# Mutations in an antibody Fv modelled against a bacterial HTH cro/C1-type domain-containing protein

Target, a bacterial HTH cro/C1-type domain-containing protein: MDIREVFARNLRAARQAKGLSQEELAHRADIDRTYISSLERSVYNASIDVVERLATVLDIEACELLKRPPKEMPTELDD

Starting Fv, with VH and VL each numbered sequentially: VH: QITLKESGPTLVKPTQTLTLTCTFSGFSDDYQFERQSWIRQPPGKALEWLASIFSKGEKQYNPSLKSRLTVTKDTSKNQVVLTMTNMDPVDTATYYCARLEIIWGEYWGQGTLVTVSS VL: DIQMTQSPSSLSTSVGDRVTITCRASQDIDDDLAWYQQKPGKAPKLLIYDASDRGSGVASRFSGSGSGTDFTFTISSLQPEDVATYFCQQSESSEYTFGQGTKLEIK

Backbone model:
């Protein structure tokens, strides 16, 4: 799994844990909403400064946004 | 292999409190972005989200039902518990536990039908 | 609360036909929309996430498009095993909401 996908998934989950819309997160982080949307879709690379700013707004350590899910290989939804 | 399994009563009387347990396996709690959710579906109707709980204990509730719902997590037993107070016949539904926030690992239990009648 | 309005409510068509189902959100949800298939007595199965991304192992005849408020789900060539109810779900907010579903049948 690509690290950008890991970041995108963790960002979305952290935002939703705080009860924030993309618009609300963008406002608090002083980042364009379209950029937040692109990050959550793995379209853009986030700079270290952007990762830190988002982590601060979300009240988590920046490293948590880059942490891979343990013990699990997702992607199989085969019936 | 990740599995989720709902357990609890299938018949509840009006005004009683429903307690449902979701037992899960195949993952650990050291990843803070995992979310377990409760979702119900009345017969022939749309799905309705009830509550979610994250690995770190953050909780979220459907605002229209928040006063009736409590979700808790017992990490030692790999269980998430939903409590819903003051049950009414309109609450008759199939209740699912599910893991929805990680697209690469979306999983649903098979569901349990809870009937609320006198 | 974000409401999801789905159309049509039911659809009957022939094997091999193209099927189109639409979903409208009451406010902008970007591309945070999923499409599910549910057969009677079974839990839902995810087909499409993020409006257009196919889930792993999902047949290529299933596709999705749209962003903002208007979304479309398509089955390019209907197969007999596709008889089910299909519904959308938004995940832009943590307060997930679902469309009422479209019952798909074969003539």
């Amino acid at each position: 799994m690509d690290i950008r996908e890991v970041f995108a998934r963790n960002l979305r989950a952290a935002r939703q844990a705080k009860g924030l819309s993309q618009e609300e997160l963008a406002h608090r982080a002083d980042i364009d909403r379209t950029y937040i949307s692109s990050l959550e879709r793995s379209v853009y690379n986030a700079s270290i400064d952007v990762v830190e700013r988002l982590a601060t707004v979300l009240d988590i350590e920046a490293c948590e946004l880059l942490k891979r899910p343990p013990k699990e290989m997702p992607t199989e939804l085969d019936d | 292999q990740i599995t989720l399994k709902e357990s609890g009563p299938t018949l509840v009387k009006p005004t009683q409190t429903l307690t449902l347990t979701c037992t899960f396996s195949g993952f650990s709690d050291d990843y803070q972005f995992e979310r377990q959710s409760w979702i119900r579906q009345p017969p022939g109707k749309a799905l309705e989200w009830l509550a979610s709980i994250f690995s770190k204990g953050e909780k979220q509730y459907n605002p229209s039902l928040k006063s009736r719902l409590t979700v808790t997590k017992d990490t030692s037993k790999n269980q998430v518990v939903l409590t819903m107070t003051n049950m009414d016949p309109v609450d008759t539904a199939t209740y699912y536990c599910a893991r929805l926030e990680i697209i690469w690992g979306e999983y649903w239990g098979q569901g349990t039908l809870v009937t609320v009648s006198s | 609360d974000i409401q999801m309005t789905q159309s049509p409510s039911s659809l009957s068509t022939s094997v091999g036909d193209r099927v189109t189902i639409t979903c409208r959100a009451s406010q902008d949800i970007d591309d945070d929309l999923a499409w599910y298939q549910q057969k009677p007595g079974k839990a839902p199965k995810l087909l499409i996430y993020d409006a257009s991304d196919r889930g792993s192992g999902v047949a290529s005849r299933f596709s999705g498009s749209g962003s903002g408020t208007d979304f479309t789900f398509t089955i390019s060539s209907l197969q007999p095993e596709d008889v089910a109810t299909y519904f959308c779900q938004q995940s832009e907010s943590s307060e997930y909401t679902f469309g009422q579903g479209t019952k798909l049948e074969i003539k």

All structures were modelled, so every effect on binding is a prediction, not a measurement.

## CDR-H1 and the VL loops

The first variant was VH Phe33Lys + VH Arg35Ser + VL Asp32Glu + VL Ser93Tyr. In the parent, VH Phe33 lay against target Asn10, Ala13, Ala14, Ile60 and Glu64, and VL Asp32 paired with target Arg12. VH Arg35 hydrogen-bonded to target Gln16, which VL Ser93 grazed. Predicted binding trailed that of the parent. No reliable pose emerged, but lysine probably suited the largely nonpolar patch poorly.

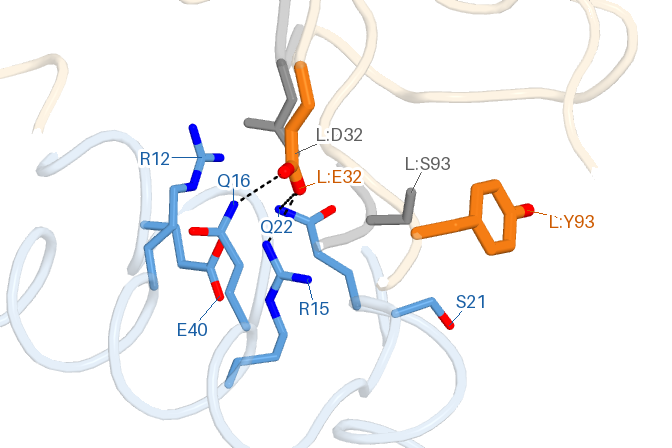
VL Asp32Glu + VL Ser93Tyr near target Arg12 and Gln16, with old side chains gray, new ones orange and target residues blue. Dashes in these pictures mark polar contacts in a single prediction; a bond that most other predictions lack is treated as absent in the text.

In VH Tyr31Trp + VL Tyr96Lys, the original VH tyrosine had hydrogen-bonded to target Asn10 and rested on Arg68, Pro69 and Pro70; VL Tyr96 had no lasting contact. Binding was expected to be about unaltered, and the parent was retained. The pose shifted, and VH Trp31 added target Lys67 but lacked the hydrogen bond, possibly an even trade.

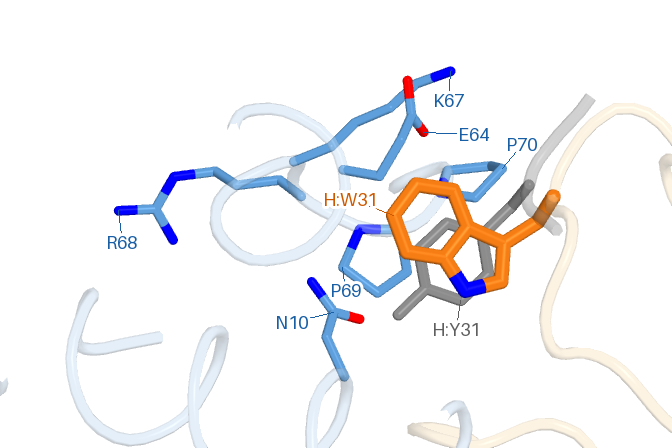
VH Tyr31Trp beside target Asn10 and Lys67 to Pro70.

VH Phe33His + VH Arg35Tyr + VL Asp28Lys + VL Asp30Ser replaced residues that touched, respectively, the target's Ala13 patch, Gln16, Arg33 and Ser37. The modelled interface was plausibly less stable. The pose was uncertain, though a polar histidine on the patch, or a lysine facing target Arg33, could have contributed.

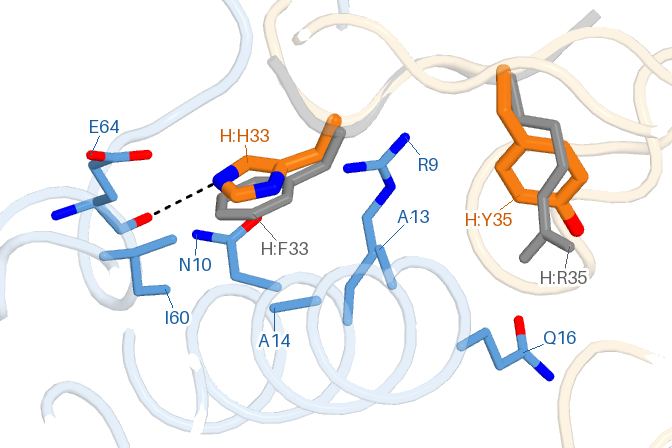
VH Phe33His + VH Arg35Tyr near target Ala13, Gln16 and Ile60.

## VL position 32 and the VH aromatics

VH Trp104Ala + VL Asp32Leu removed a ring lying on target Arg9 and Pro69 and a carboxylate paired with target Arg12. The swap was predicted to leave an about equally good binder and was not kept. VH Ala104 touched target Glu72, VL Leu32 met target Gln22, and VH Arg35 lost its hydrogen bond. New packing may have offset the losses.

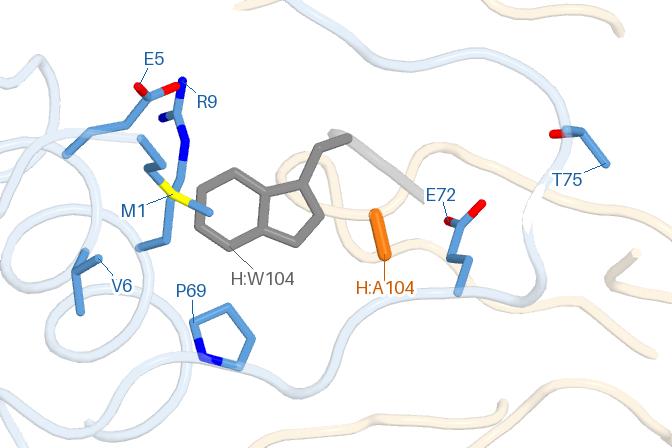
VH Trp104Ala with target Arg9, Pro69 and Glu72.

VH Phe54Val + VL Asp32Leu combined the same salt-bridge removal with a smaller side chain opposite target Ala17. Tighter binding was computed, and this variant became the parent. VH Val54 still touched target Ala17, and VL Leu32 again met target Gln22. The leucine may have brought a benefit previously masked by VH Trp104Ala, although the valine could also have been responsible.

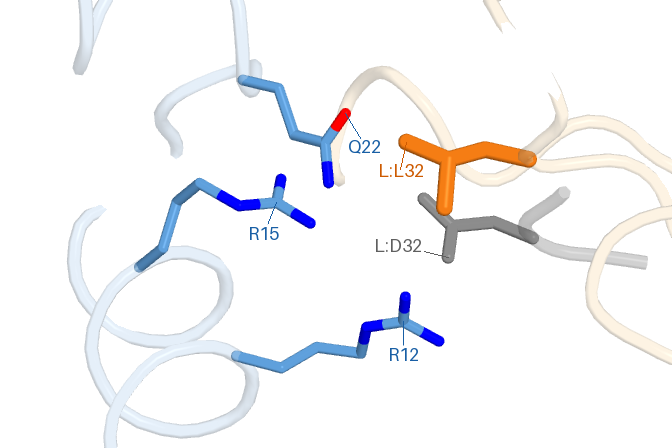
VL Asp32Leu among target Arg12, Arg15 and Gln22.

## CDR-L3, CDR-H1 and the acidic VL surface

Next came VH Tyr31Phe + VH Tyr107Val + VL Asp31Ser + VL Glu92Asp. VH Tyr31 had hydrogen-bonded to target Asn10, VH Tyr107 lacked a steady partner, and VL Asp31 paired with target Arg41. VL Glu92 engaged target Arg15, Ser21 to Glu23, and Arg33. Together, the mutations hurt predicted binding. The hydrogen bonds to target Asn10 and the Glu23 backbone disappeared, as did the salt bridge from VL position 31, suggesting a cumulative cost of lost polar contacts.

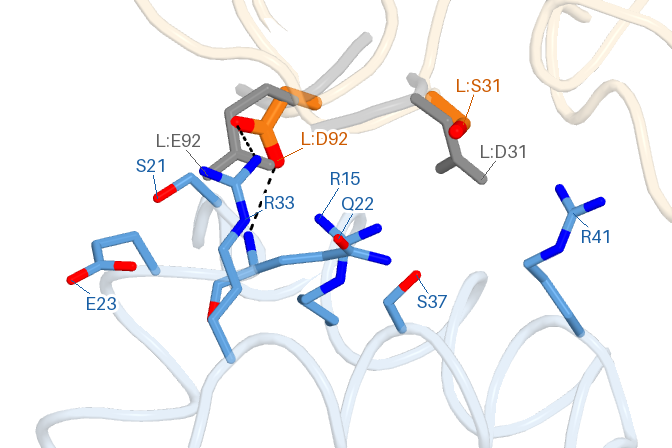
VL Glu92Asp + VL Asp31Ser with target Gln22, Glu23, Arg33 and Arg41.

VH Ser28Gly + VH Phe33Pro altered a serine touching target Pro70 and the ring covering target Ala13, Ala14 and Ile60. Predicted binding fell far behind that of the parent. No dependable pose was obtained; proline presumably could not cover the patch, and either mutation might have distorted the loop.

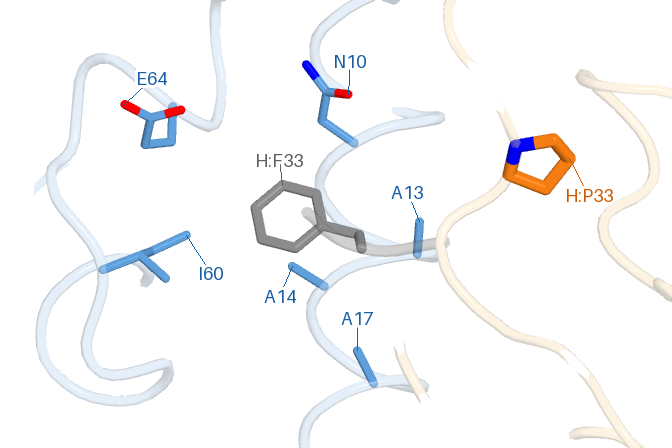
VH Phe33Pro, laid onto the parent's pose, near target Ala13, Ala14 and Ile60.

VL Glu92Leu + VL Tyr96Leu replaced the glutamate linking target Arg33 with the Gln22 and Glu23 backbone, and a tyrosine grazing target Gln16. Diminished binding was expected. VL Leu92 kept its main-chain hydrogen bond to target Arg15 and still touched Gln22, but could not reproduce the carboxylate's interactions, a likely source of the decline.

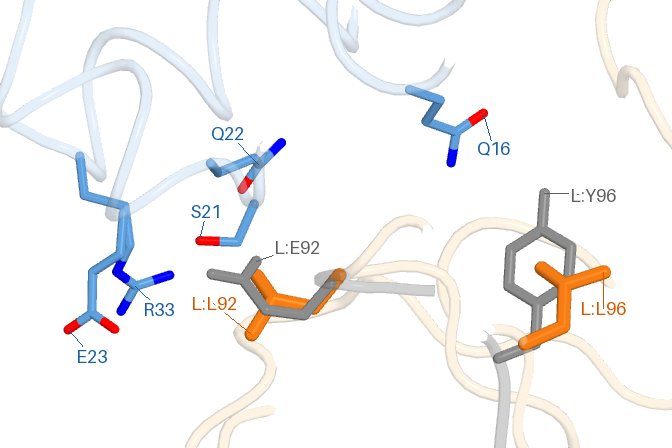
VL Glu92Leu + VL Tyr96Leu with target Gln16, Gln22, Glu23 and Arg33.

In VH Phe33Gly + VL Asp53Ser, the outgoing residues had covered the target's Ala13 patch and formed a salt bridge with its Arg41, respectively. The modelled interface was plausibly much less stable. The Fv could not be placed with confidence, but glycine probably left the nonpolar patch uncovered.

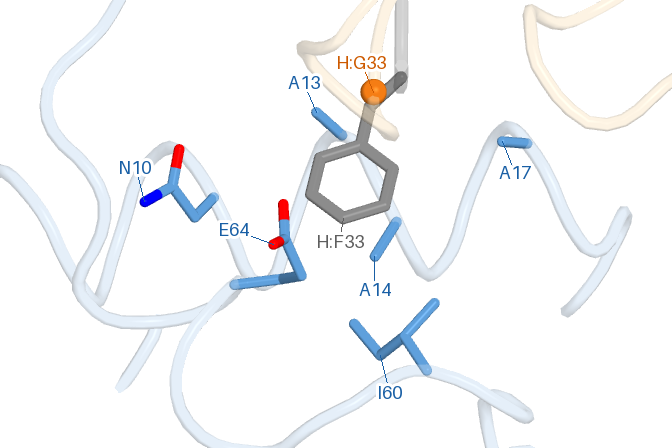
VH Phe33Gly opposite target Ala13, Ala14 and Ile60.

VH Arg35Asn + VL Asp30Trp changed an arginine resting on target Gln16 and an aspartate hydrogen-bonded to target Ser37. The exchange was predicted to leave a weaker binder. VH Asn35 made no steady contact, VL Trp30 leaned on target Arg33, and VL Glu92 lost its hydrogen bond to target Arg15. Asparagine may have been too short, or tryptophan bulky enough to disturb its neighbours.

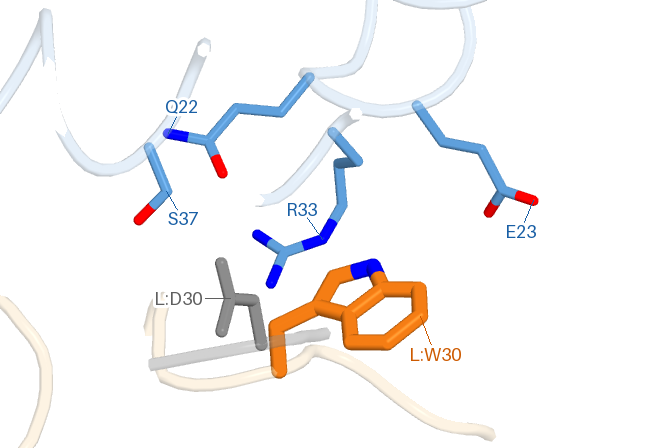
VL Asp30Trp near target Gln22, Arg33 and Ser37.

## CDR-H2 and CDR-H3

Before VH Gln60His + VH Ile103Val, the glutamine hydrogen-bonded to the backbone of target Gln16 and Ala17, and the isoleucine touched target Arg9 and Pro69. Computed binding was essentially unaltered, and the parent stayed. VH His60 kept the bond to target Ala17 and packed against it, while the VH Val103 backbone bonded to target Arg9, apparently adequate substitutes.

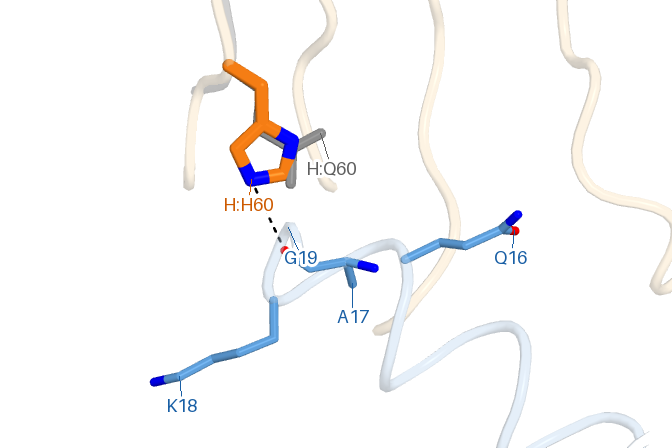
VH Gln60His beside target Gln16 and Ala17.

VH Gln60Asn + VH Trp104Ala shortened that backbone-binding glutamine and removed a ring now lying on target Pro70 and Glu72. The pair hurt modelled binding. VH Asn60 only brushed target Gln16, and VH Ala104 scarcely reached target Glu72. Both side chains were probably too short to maintain useful contact.

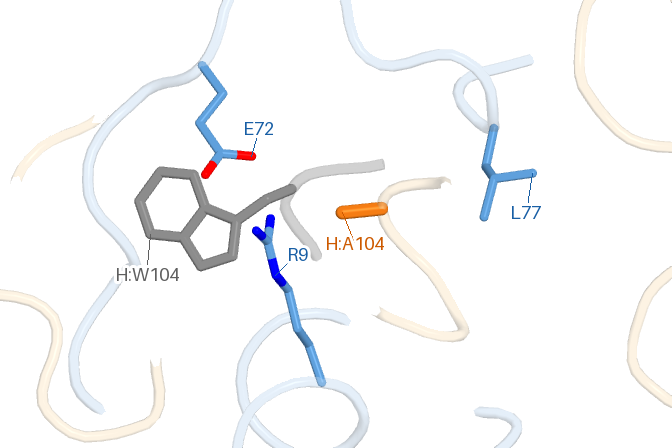
VH Trp104Ala near target Arg9 and Glu72, with the parent laid onto the new pose.

## Loops around the target's Ala13 and Gln22

The next variant was VH Ser28Gly + VL Leu32Ile + VL Glu92Asp + VL Ser93Asn. The old residues had touched, respectively, the target's Pro70, its Gln22, its Arg15, Arg33 and Ser21 to Glu23, and, marginally, its Ser21. Predicted binding trailed the parent's. VL Ile32 added target Arg12, and VL Asn93 settled on target Ser21. VL Asp92 gained a salt bridge with target Arg15 but again missed the Glu23 backbone, suggesting that glutamate's reach mattered.

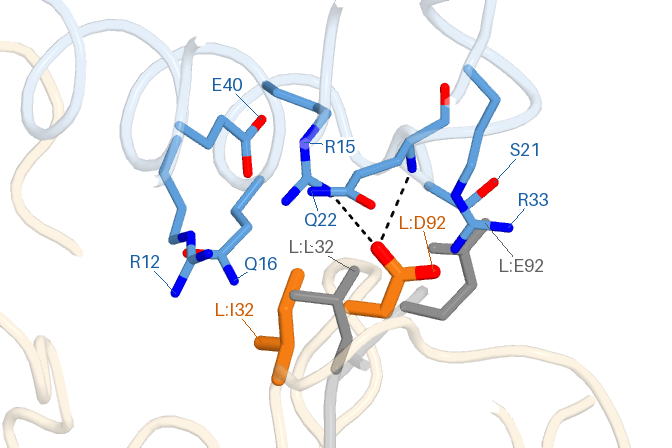
VL Glu92Asp + VL Leu32Ile with target Arg12, Arg15, Gln22 and Arg33.

In VH Asp29Phe + VH Phe33Trp + VH Val54Trp + VH Glu106Gln, the outgoing phenylalanine had covered target Ala13, Ala14 and Ile60, and the valine touched target Ala17; the others lacked steady contacts. Improved binding was expected, and the variant became the parent. In a shifted pose, VH Trp33 extended to target Asn10 and Glu64, hydrogen-bonding to the latter's backbone, while VH Trp54 spanned target Ala13, Gln16 and Ala17. VH Phe29 and VH Gln106 found no steady partner. The large indoles plausibly filled space above the small alanines, though neither was tested alone.

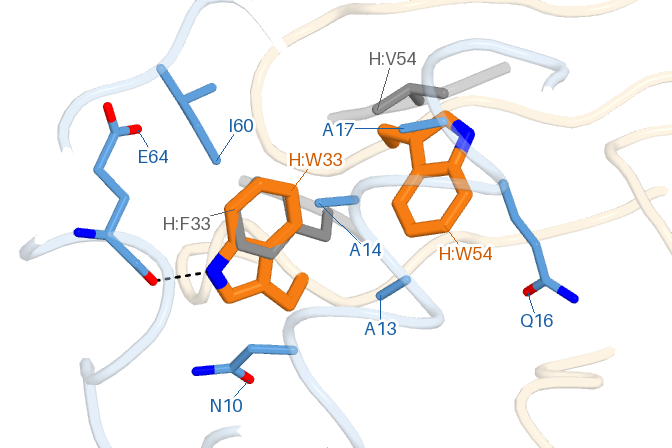
VH Phe33Trp + VH Val54Trp with target Ala13, Ala17, Ile60 and Glu64.

VL Asp30Gln + VL Tyr96Phe replaced the aspartate bonded to target Ser37 and a tyrosine without lasting contact. The swap was predicted to give a stronger binder and was carried forward. VL Gln30 lay against target Gln22 and Arg33, while VL Phe96 remained unengaged. Flexible glutamine may have fitted this polar surface better than tryptophan had, but an indirect effect of the phenylalanine could not be excluded.

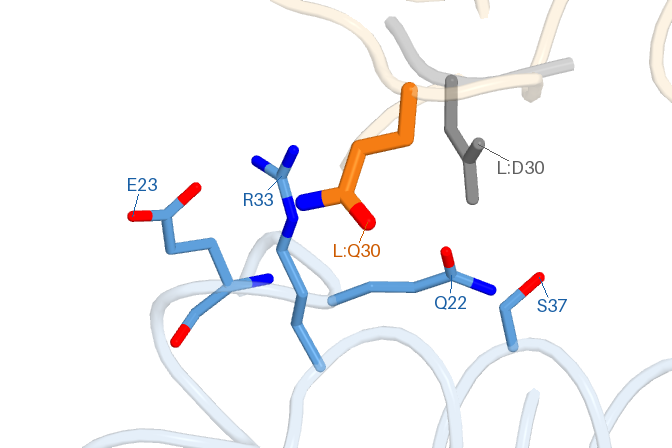
VL Asp30Gln near target Gln22, Arg33 and Ser37.

VH Trp104Pro + VL Asp31Phe + VL Asp53Ser + VL Ser93Val followed. The tryptophan had touched target Met1, Arg9 and Pro69, the aspartates paired with target Arg41, and the serine contacted target Gln16, Gly19 and Leu20. Computed binding was about unaltered, so the parent was kept. The pose moved: VH Pro104 met target Pro74 and Thr75, VL Phe31 lay on target Arg41, VL Val93 touched target Ser21, and VL Ser53 disengaged. This packing, with a new salt bridge between VH Glu34 and target Arg9, may have balanced the losses.

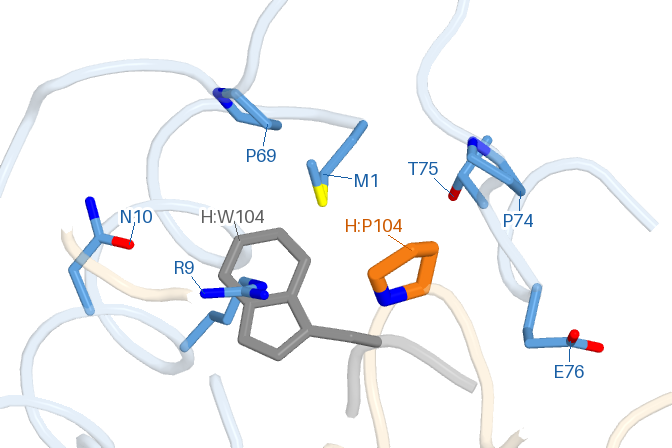
VH Trp104Pro with target Met1, Arg9, Pro69, Pro74 and Thr75.

## The whole interface

The best design differed from the start by VH Asp29Phe + VH Phe33Trp + VH Phe54Trp + VH Glu106Gln + VL Asp30Gln + VL Asp32Leu + VL Tyr96Phe. Its predicted binding was far better, and its interface was modelled with moderate confidence.

Final Fv: VH: QITLKESGPTLVKPTQTLTLTCTFSGFSFDYQWERQSWIRQPPGKALEWLASIWSKGEKQYNPSLKSRLTVTKDTSKNQVVLTMTNMDPVDTATYYCARLEIIWGQYWGQGTLVTVSS VL: DIQMTQSPSSLSTSVGDRVTITCRASQDIQDLLAWYQQKPGKAPKLLIYDASDRGSGVASRFSGSGSGTDFTFTISSLQPEDVATYFCQQSESSEFTFGQGTKLEIK

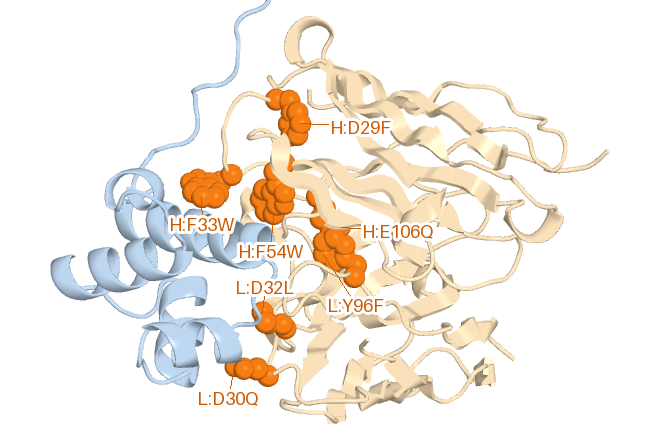
The final complex, with the target pale blue, the Fv pale orange and side chains differing from the start as orange spheres.

The predictions favored a large aromatic at VH 33, over target Ala13, Ala14 and Ile60, with tryptophans at both VH 33 and VH 54 faring best. Around these, they favored hydrogen-bonding side chains with enough reach: VH Tyr31 toward target Asn10, glutamine or histidine at VH 60 toward the target's Ala17 backbone, and glutamate at VL 92. Leucine at VL 32 and glutamine at VL 30 suited the surface around target Gln22. VL aspartates complemented target Arg12, Arg33 and Arg41, although the Arg41 salt bridges and VH Trp104 appeared replaceable when other contacts formed.

The predictions disfavored variants with lysine, histidine or especially proline or glycine at VH 33, aspartate or leucine at VL 92, or a replacement for VH Arg35. Because mutations always came in groups, each positional preference remained an inference.